Tuning a nanobody against a DUF3081 protein

The target was a DUF3081 domain-containing protein from Pseudoteredinibacter. Its site combined a helix bearing arginines and leucines with neighbouring strands and loops rich in hydrophobic and aromatic side chains.

Target sequence: MSSPQDRRRILLAAGLIQAHGHQQDGVYHLDQVQLDKGPDGYQICLHYNGVNLNLGFHHTLNSDAANRRELEAFYDRLDRIIKNYS

Starting nanobody: DVQLVESGGGLVQAGGSLRLSCAASGFTSSVSIMYWGRQAPGKGREWVSGIMGIGLFTAYASSVKGRFTISRDNAKNTLYLQMNNLKPEDTALYYCVKIVFYPDPATGRDYELDYWGQGTQVTVSS

Predicted complex (target, then binder):
Amino acid sequence: MSSPQDRRRILLAAGLIQAHGHQQDGVYHLDQVQLDKGPDGYQICLHYNGVNLNLGFHHTLNSDAANRRELEAFYDRLDRIIKNYS
Amino acid sequence: DVQLVESGGGLVQAGGSLRLSCAASGFTSSVSIMYWGRQAPGKGREWVSGIMGIGLFTAYASSVKGRFTISRDNAKNTLYLQMNNLKPEDTALYYCVKIVFYPDPATGRDYELDYWGQGTQVTVSS
């Protein structure tokens, strides 16, 4: 189960990527992170370094990270975006 | 003293339109998810439509797609639901929900709180 901290930083970072990122074909790009809608529109999807994070409307978060280190690297990237663009 | 107040409900004939508003006040954090739910008499709650971010990420239940449009005005802290081509089965108490994500840097244990409005009644006559 994801923590409130994880969901909060995803939403914060997604907002900054949308605001400051470059948009191409419906995908926002900022600092090696891509932001897109999920296939059915019920999720926001972030992609970084081969890893996906998907946040839904009902306190749901899932990821295809292979291990904890990949997930932590993703969160570190998001934290850096929050720091640099806030 | 955070508050969510829905308005815009009423009695309308089938095929008609209504615009619901949910005015949010007293919130100190801007990181949130908002959605509309509804509850028909004697039935469970049904998720209707939601919005995340500055309006990019919207979603709709299949029963309302193409008929309902969710939007928000960030300057007014107000969430809207434009309901077109209303049907008798849309009759319900419509309520807004705001999930707010709070930092807690003192403890490092961020938290989420769900806030619920009281609802506004929509009645669609045939």
């Amino acid at each position: 189960m994801s923590s409130p901290q994880d969901r909060r930083r995803i939403l914060l970072a997604a907002g900054l990527i949308q605001a400051h990122g470059h948009q191409q074909d419906g995908v926002y790009h900022l600092d090696q992170v891509q932001l897109d809608k999920g296939p059915d529109g019920y999720q926001i999807c972030l992609h970084y370094n081969g890893v996906n994070l998907n946040l839904g409307f009902h306190h749901t978060l899932n990821s295809d990270a292979a291990n904890r280190r990949e997930l932590e690297a993703f969160y570190d990237r998001l934290d850096r975006i929050i720091k640099n663009y806030s | 003293d955070v508050q969510l107040v829905e308005s815009g409900g009423g009695l309308v004939q089938a095929g008609g339109s209504l615009r619901l508003s949910c005015a949010a006040s007293g919130f100190t954090s801007s990181v949130s998810i908002m959605y509309w739910g509804r509850q028909a008499p004697g039935k469970g709650r049904e998720w209707v439509s939601g919005i995340m971010g500055i309006g990019l990420f919207t979603a709709y239940a299949s029963s309302v797609k193409g008929r309902f449009t969710i939007s928000r005005d960030n300057a007014k802290n107000t969430l809207y639901l434009q309901m077109n081509n209303l049907k008798p089965e849309d009759t319900a108490l419509y309520y807004c929900v705001k999930i707010v994500f709070y930092p807690d840097p003192a403890t490092g244990r961020d938290y989420e709180l769900d806030y619920w409005g009281q609802g506004t009644q929509v009645t669609v006559s045939s």

All structures and binding outcomes described here were computed, and none was measured. Residues are numbered sequentially along each chain, without an antibody numbering scheme. Each mutant was built on, and compared with, the best design so far, called the reference.

The first mutant was G50D+F101L. In the binder, Gly50 of CDR2 grazed target Phe57, and Phe101 of CDR3 lay against target Arg7, Arg8 and Leu11. With these mutations, the predicted verdict for binding was severe impairment. No reliable pose emerged. Aspartate may have buried a charge, or leucine may have covered the helix less well than a ring.

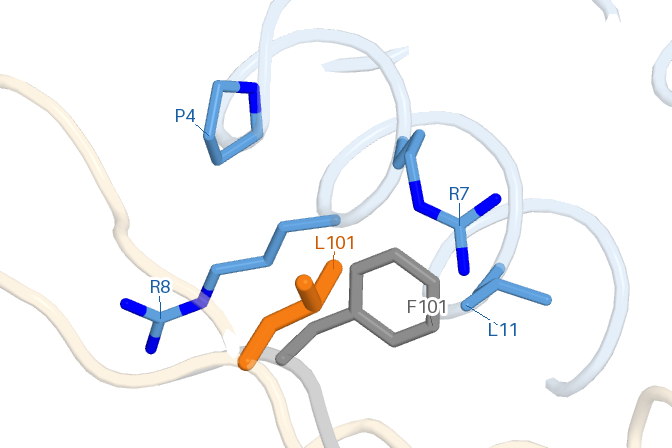
F101L beside target Pro4, Arg7, Arg8 and Leu11, with the old side chain gray, the new one orange and target residues blue. Each close-up shows one of several predicted models, with close polar atoms joined by dashes; the text goes by what most predictions agree on, which may be fewer bonds.

I33Y+I54L changed Ile33 in CDR1, which rested on target Leu11 and Phe57, and Ile54 in CDR2, which met target Gln18. Predicted binding deteriorated sharply, and the nanobody could not be placed with confidence. Tyrosine was possibly too bulky for the hydrophobic patch that isoleucine occupied.

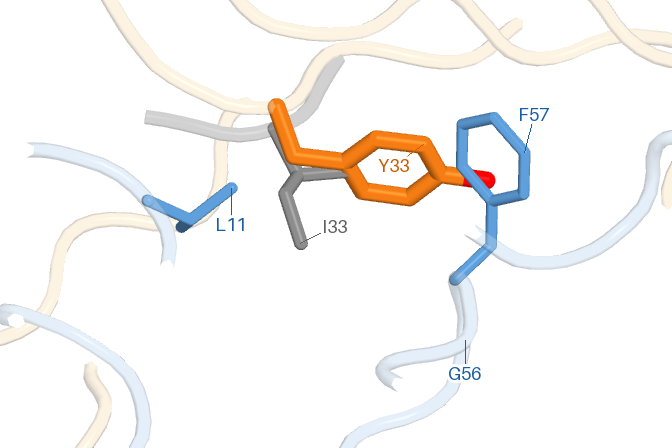
I33Y laid onto the earlier pose, near target Leu11, Gly56 and Phe57.

G50Y+I54H replaced the binder's glycine beside target Phe57 and its isoleucine against target Gln18. In this mutant, the modelled interaction was weakened. The pose was uncertain, but a large ring may have lacked room where there had been no side chain.

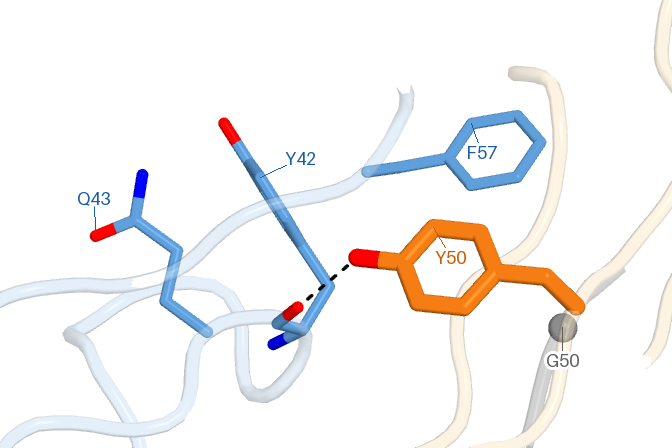
G50Y with target Tyr42, Gln43 and Phe57.

V31I+A59N altered Val31 in CDR1, which contacted target Arg8, Leu11 and Leu12, and Ala59 in CDR2, which sat against target Tyr42 and Phe57. The computed verdict was impairment, with no dependable pose. Both side chains grew, so either could have crowded a close fit, and asparagine also brought a polar group to an aromatic surface.

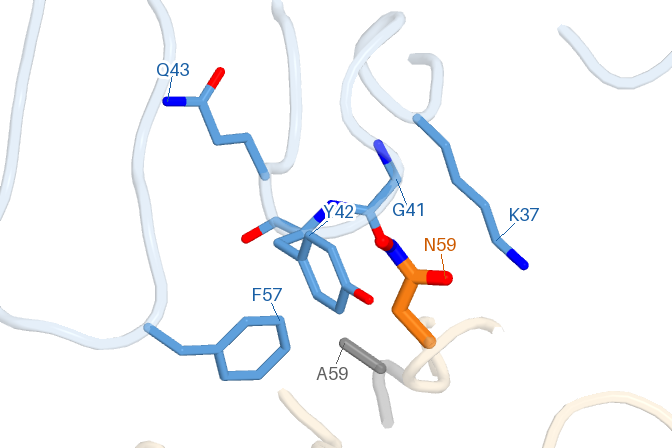
A59N with target Lys37, Tyr42, Gln43 and Phe57.

I54V+G108N shortened the binder's isoleucine on target Gln18 and replaced a CDR3 glycine that skimmed target Gln5. Predicted binding remained comparable, and the reference was kept. Val54 had no steady partner, Asn108 stayed marginal, and binder Met52 picked up target Gly56. The isoleucine's contact with Gln18 therefore seemed to contribute little.

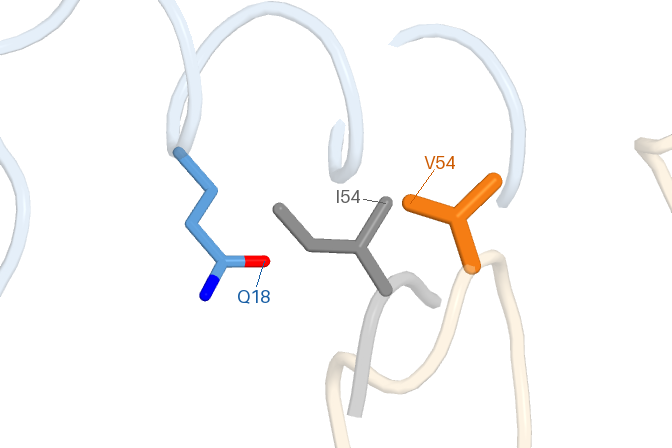
I54V with target Gln18.

E112F+D114P changed two acidic CDR3 residues. Glu112 formed a salt bridge with target Arg7 and leaned on target Pro4 and His59, and both acids hydrogen-bonded to that histidine. The modelled interaction was greatly weakened, leaving no trustworthy pose. Neither new side chain could make those polar bonds, a likely cause, and proline may also have distorted the loop.

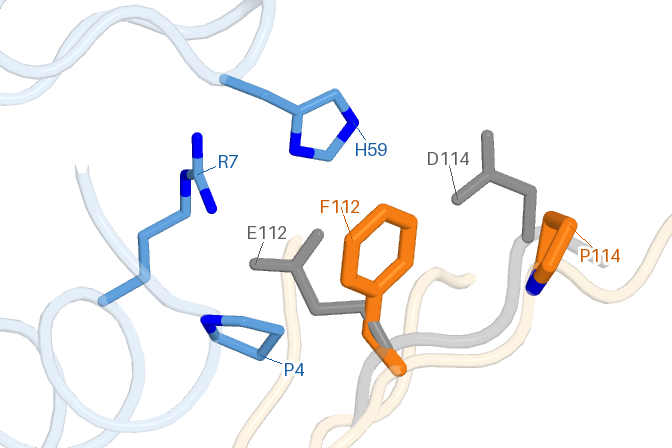
E112F+D114P with target Pro4, Arg7 and His59.

G108Y+Y111I involved CDR3 residues that only brushed the target, Gly108 at Gln5 and Tyr111 at Pro4. The predicted verdict was no real change, so neither mutation was retained. Tyr108 found no lasting contact, Ile111 still brushed Pro4, and binder Phe57 gained target Gln18. Both positions appeared peripheral.

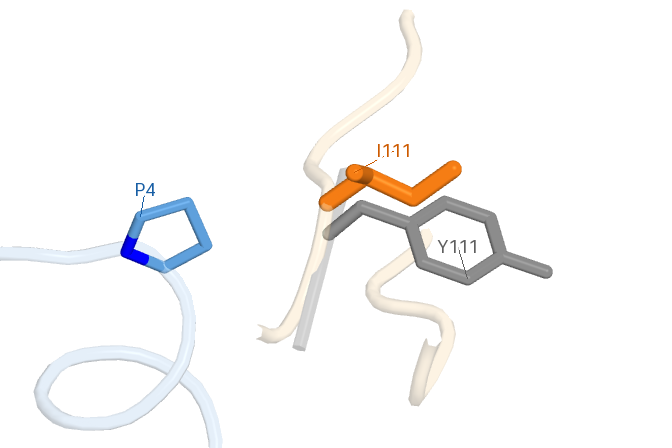
Y111I with target Pro4.

P103Y+D114E replaced the CDR3 proline resting on target Arg8 and lengthened the acid that hydrogen-bonded to target His59. Predicted binding improved, and this mutant became the reference. Tyr103 and Glu114 touched those partners only lightly, but packing appeared elsewhere: binder Met52 on target Gly56, binder Phe57 on target Gln18, and binder Glu112 on target Arg7. The benefit may have been indirect, through a resettling of the loops, and could not be assigned to either mutation.

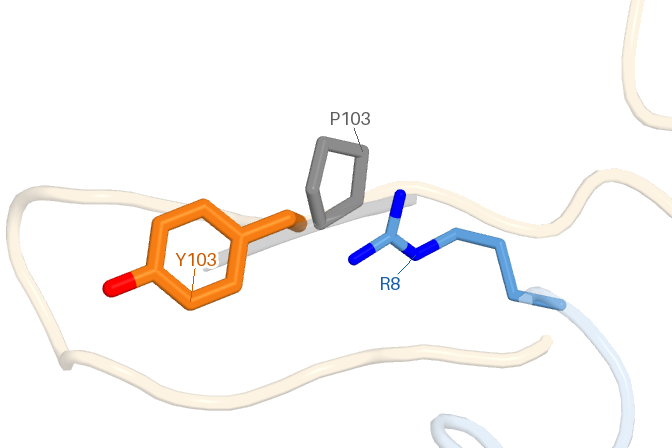
P103Y with target Arg8.

T58E+F101K changed Thr58 in CDR2, whose backbone hydrogen-bonded to target Lys37, and the binder's ring on target Arg7, Arg8 and Leu11. In this mutant, the computed interaction was much weakened and the pose unresolved. Lysine removed the ring and put a positive charge near two arginines, which probably repelled it.

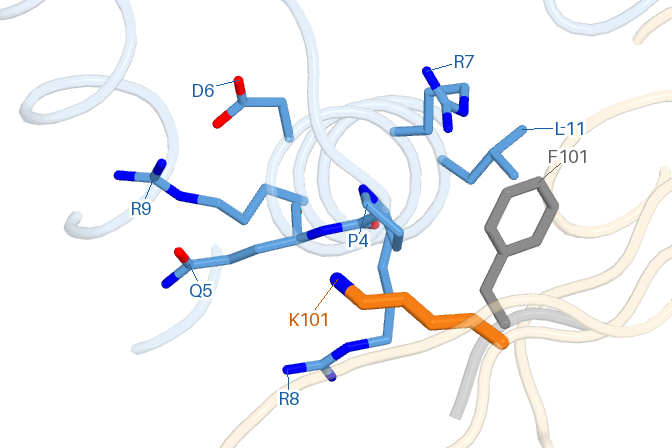
F101K laid onto the earlier pose, near target Pro4, Arg7, Arg8 and Leu11.

I33Y+E112Q altered the binder's isoleucine on target Leu11 and Phe57 and its glutamate bonded to target Arg7 and His59. The predicted verdict was heavy impairment, without a credible pose. Glutamine can hydrogen-bond but cannot form a salt bridge, so the lost charge, crowding by tyrosine, or both could have been responsible.

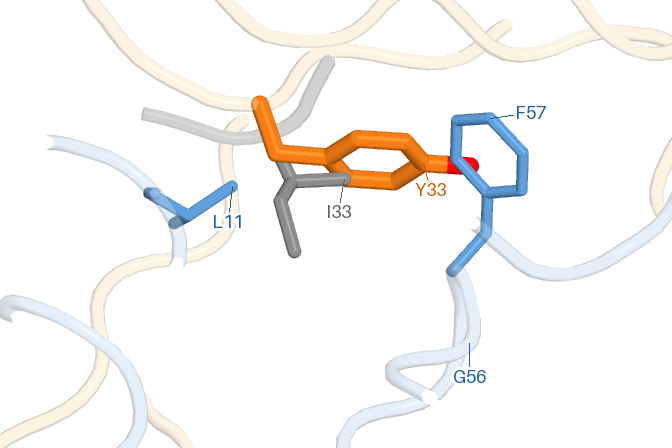
I33Y superimposed on the earlier pose, with target Leu11, Gly56 and Phe57.

I33F+F57W enlarged the same isoleucine along with binder Phe57 in CDR2, which contacted target Gln18, Leu35, Lys37 and Ile44. Computed binding deteriorated greatly, and no placement was convincing. Phenylalanine lacks tyrosine's hydroxyl, so ring size was a plausible common problem at position 33, although tryptophan might also have overfilled its space.

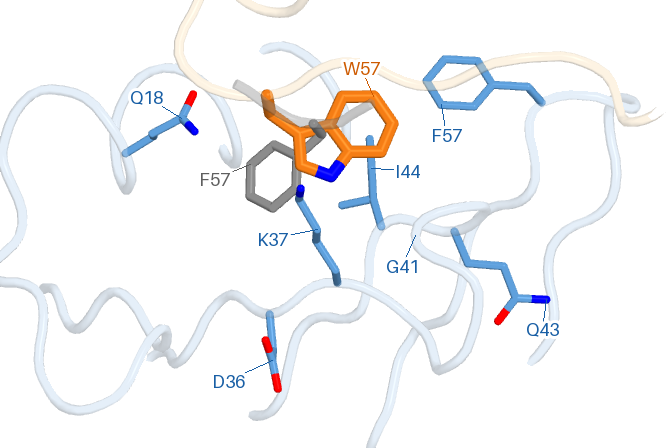
F57W with target Gln18, Lys37, Ile44 and Phe57.

M52A+Y103G trimmed Met52 in CDR2, which reached target Leu11, Ile44, Gly56 and Phe57, and Tyr103 in CDR3, which grazed target Arg8. The modelled interaction was strongly weakened, with no reliable pose. Alanine probably left a hollow where methionine had spanned helix, strand and loop, while glycine may have loosened CDR3.

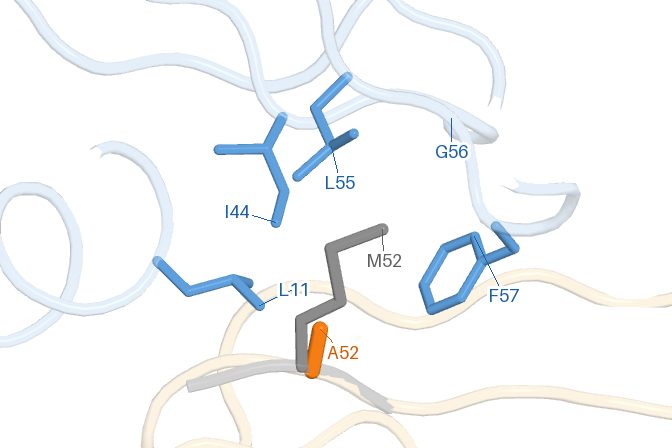
M52A with target Leu11, Ile44, Leu55, Gly56 and Phe57.

Y35R+D110L changed Tyr35 in CDR1, at the edge of target Phe57, and Asp110 in CDR3, which lay on target Pro4 and Gln5 and formed a salt bridge with Arg8. The computed verdict was impairment. The nanobody shifted, leaving Arg35 without a steady partner and Leu110 against target Arg8, Arg9 and Ile82. Other contacts formed too, but binder Val31 and Met52 lost target Leu11, and framework Trp47 lost target Tyr42. The new packing apparently did not make up for the salt bridge and the original seating.

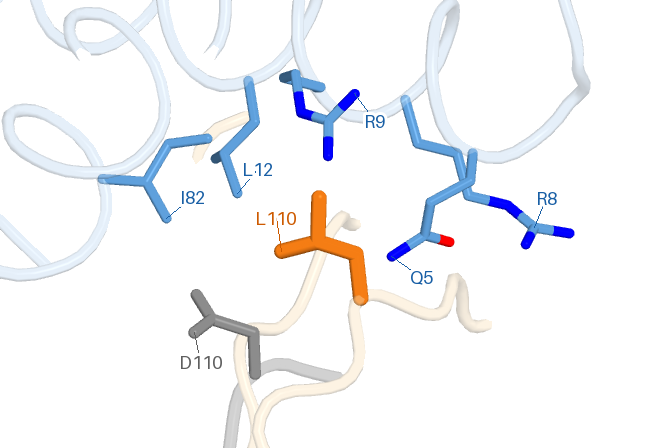
D110L with the old binder laid onto the new pose, near target Gln5, Arg8, Arg9 and Ile82.

M34E+G53H replaced Met34 in CDR1, which had no stable target contact, and Gly53 in CDR2, which skimmed target Gln18. Predicted binding improved, and both mutations joined the reference. Glu34 lightly touched target Phe57, as His53 did target Leu11, Leu12 and Gly15. Binder Phe57 exchanged target Gln18 and Leu35 for target Tyr42, Gln43 and Phe57, while binder Ile54 left Gln18. With such faint direct contacts, a rearrangement of CDR2 was a possible explanation.

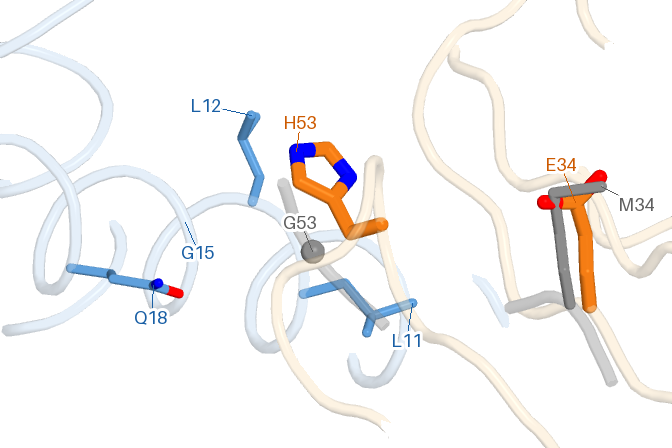
M34E+G53H with target Leu11, Leu12, Gly15 and Gln18.

I51Y+Y111T changed Ile51 in CDR2 and Tyr111 in CDR3, which just reached target Phe57 and Pro4, respectively. In this mutant, the predicted interaction was weakened. The new residues kept the same faint contacts, which left the loss unexplained.

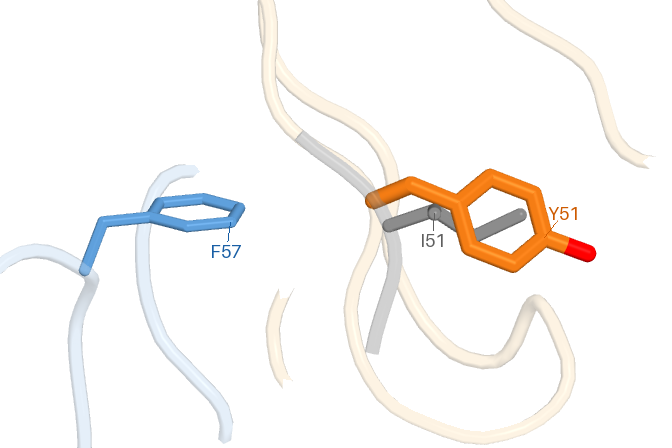
I51Y with target Phe57.

F101R+E114N replaced the binder's ring on target Arg7, Arg8 and Leu11, together with Glu114, which in this reference hydrogen-bonded to target His59. The computed verdict was severe impairment, and the pose was uncertain. Like lysine, arginine at position 101 presumably clashed in charge with the helix, though the shorter, neutral Asn114 may have contributed.

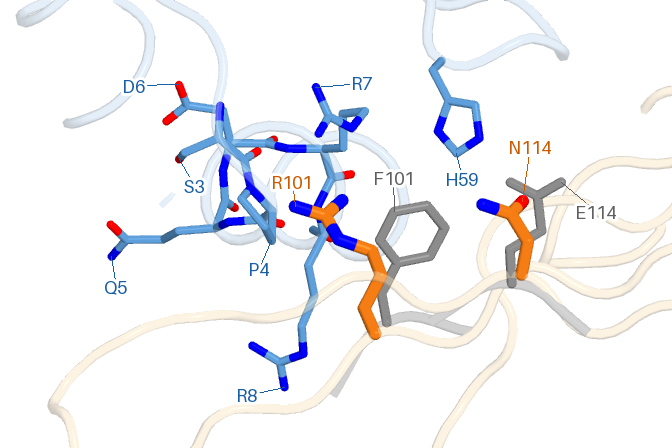
F101R+E114N laid onto the earlier pose, near target Pro4, Arg7, Arg8 and His59.

I54P+F101Y altered binder Ile54, by now without a steady partner, and the same ring on target Arg7, Arg8 and Leu11. Predicted binding improved greatly, making this mutant the reference. Pro54 settled against target Leu11, Leu12 and Gly15, while Tyr101 kept the ring's contacts and added target Pro4. Proline may have stiffened CDR2 while covering a hydrophobic stretch of helix, and tyrosine preserved a flat face suited to arginines. Their contributions could not be separated.

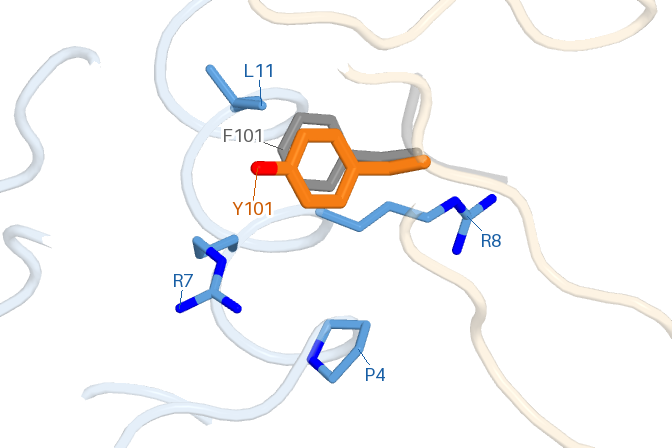
F101Y with target Pro4, Arg7, Arg8 and Leu11.

H53G+V100I restored glycine in place of binder His53, which brushed target Leu11, and enlarged Val100 in CDR3, which had no lasting target contact. The modelled interaction was greatly weakened. Contacts at both positions were unchanged and binder Glu112 even gained packing on target His59, so the interface offered no clear explanation. An effect on loop shape or flexibility was conceivable.

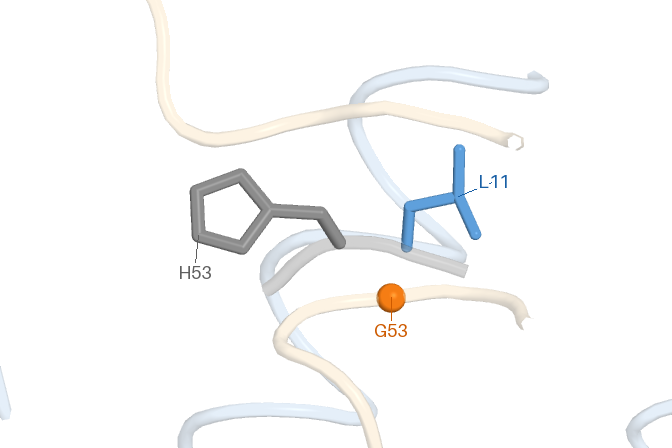
H53G with target Leu11.

Y35D+G50K placed charges at binder Tyr35, then grazing target His58, and binder Gly50, next to target Phe57. The predicted verdict was heavy impairment. Asp35 had no steady partner, and Lys50 pressed on target Phe57 while binder Ile33 lost its hold on that ring. Lysine may have displaced a better hydrophobic contact, consistent with the losses in the other mutants that filled position 50.

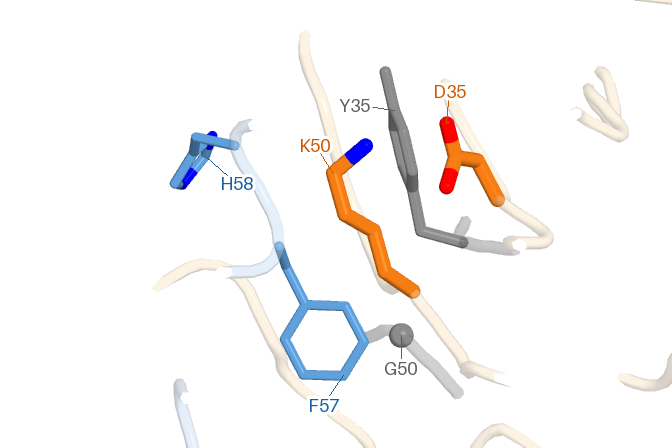
Y35D+G50K with target Phe57 and His58.

The best design overall carried M34E+G53H+I54P+F101Y+P103Y+D114E. It was predicted to bind far better than the starting nanobody, with a confidently modelled interface.

Final nanobody: DVQLVESGGGLVQAGGSLRLSCAASGFTSSVSIEYWGRQAPGKGREWVSGIMHPGLFTAYASSVKGRFTISRDNAKNTLYLQMNNLKPEDTALYYCVKIVYYYDPATGRDYELEYWGQGTQVTVSS

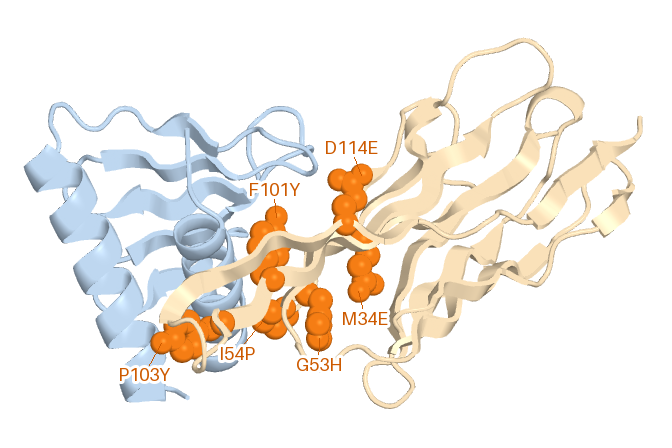
The whole final complex, with the target pale blue, the binder pale orange and side chains that differ from the start as orange spheres.

The predictions favored a closely fitted hydrophobic centre over target Leu11, Ile44 and Phe57. The binder supplied it through compact Val31 and Ile33, the long side chain of Met52, and its own Phe57, with Pro54 extending the cover along the helix. Binder Trp47 and the small Ala59 met target Tyr42 and Phe57, and the backbones of binder Leu56, Thr58 and Tyr60 hydrogen-bonded to target Gln18, Lys37 and Tyr42, respectively.

At the arginine-rich end of the helix, the predictions favored an aromatic ring at binder position 101, tyrosine in the best design, with the acids Asp110 and Glu112 paired to target Arg8 and Arg7. Binder Glu34, His53, Tyr103 and Glu114 arrived in favorable pairs despite little direct contact, whereas position 108 tolerated varied side chains.

Disfavored mutants carried leucine or a positive charge at binder position 101, rings at 33, side chains at 50 or charges at 35, or had lost Met52 or a salt-bridging acid. Because mutations always came in pairs, the best-supported warnings were those that recurred with different partners: keep Gly50 small, Ile33 aliphatic, Glu112 acidic and position 101 aromatic.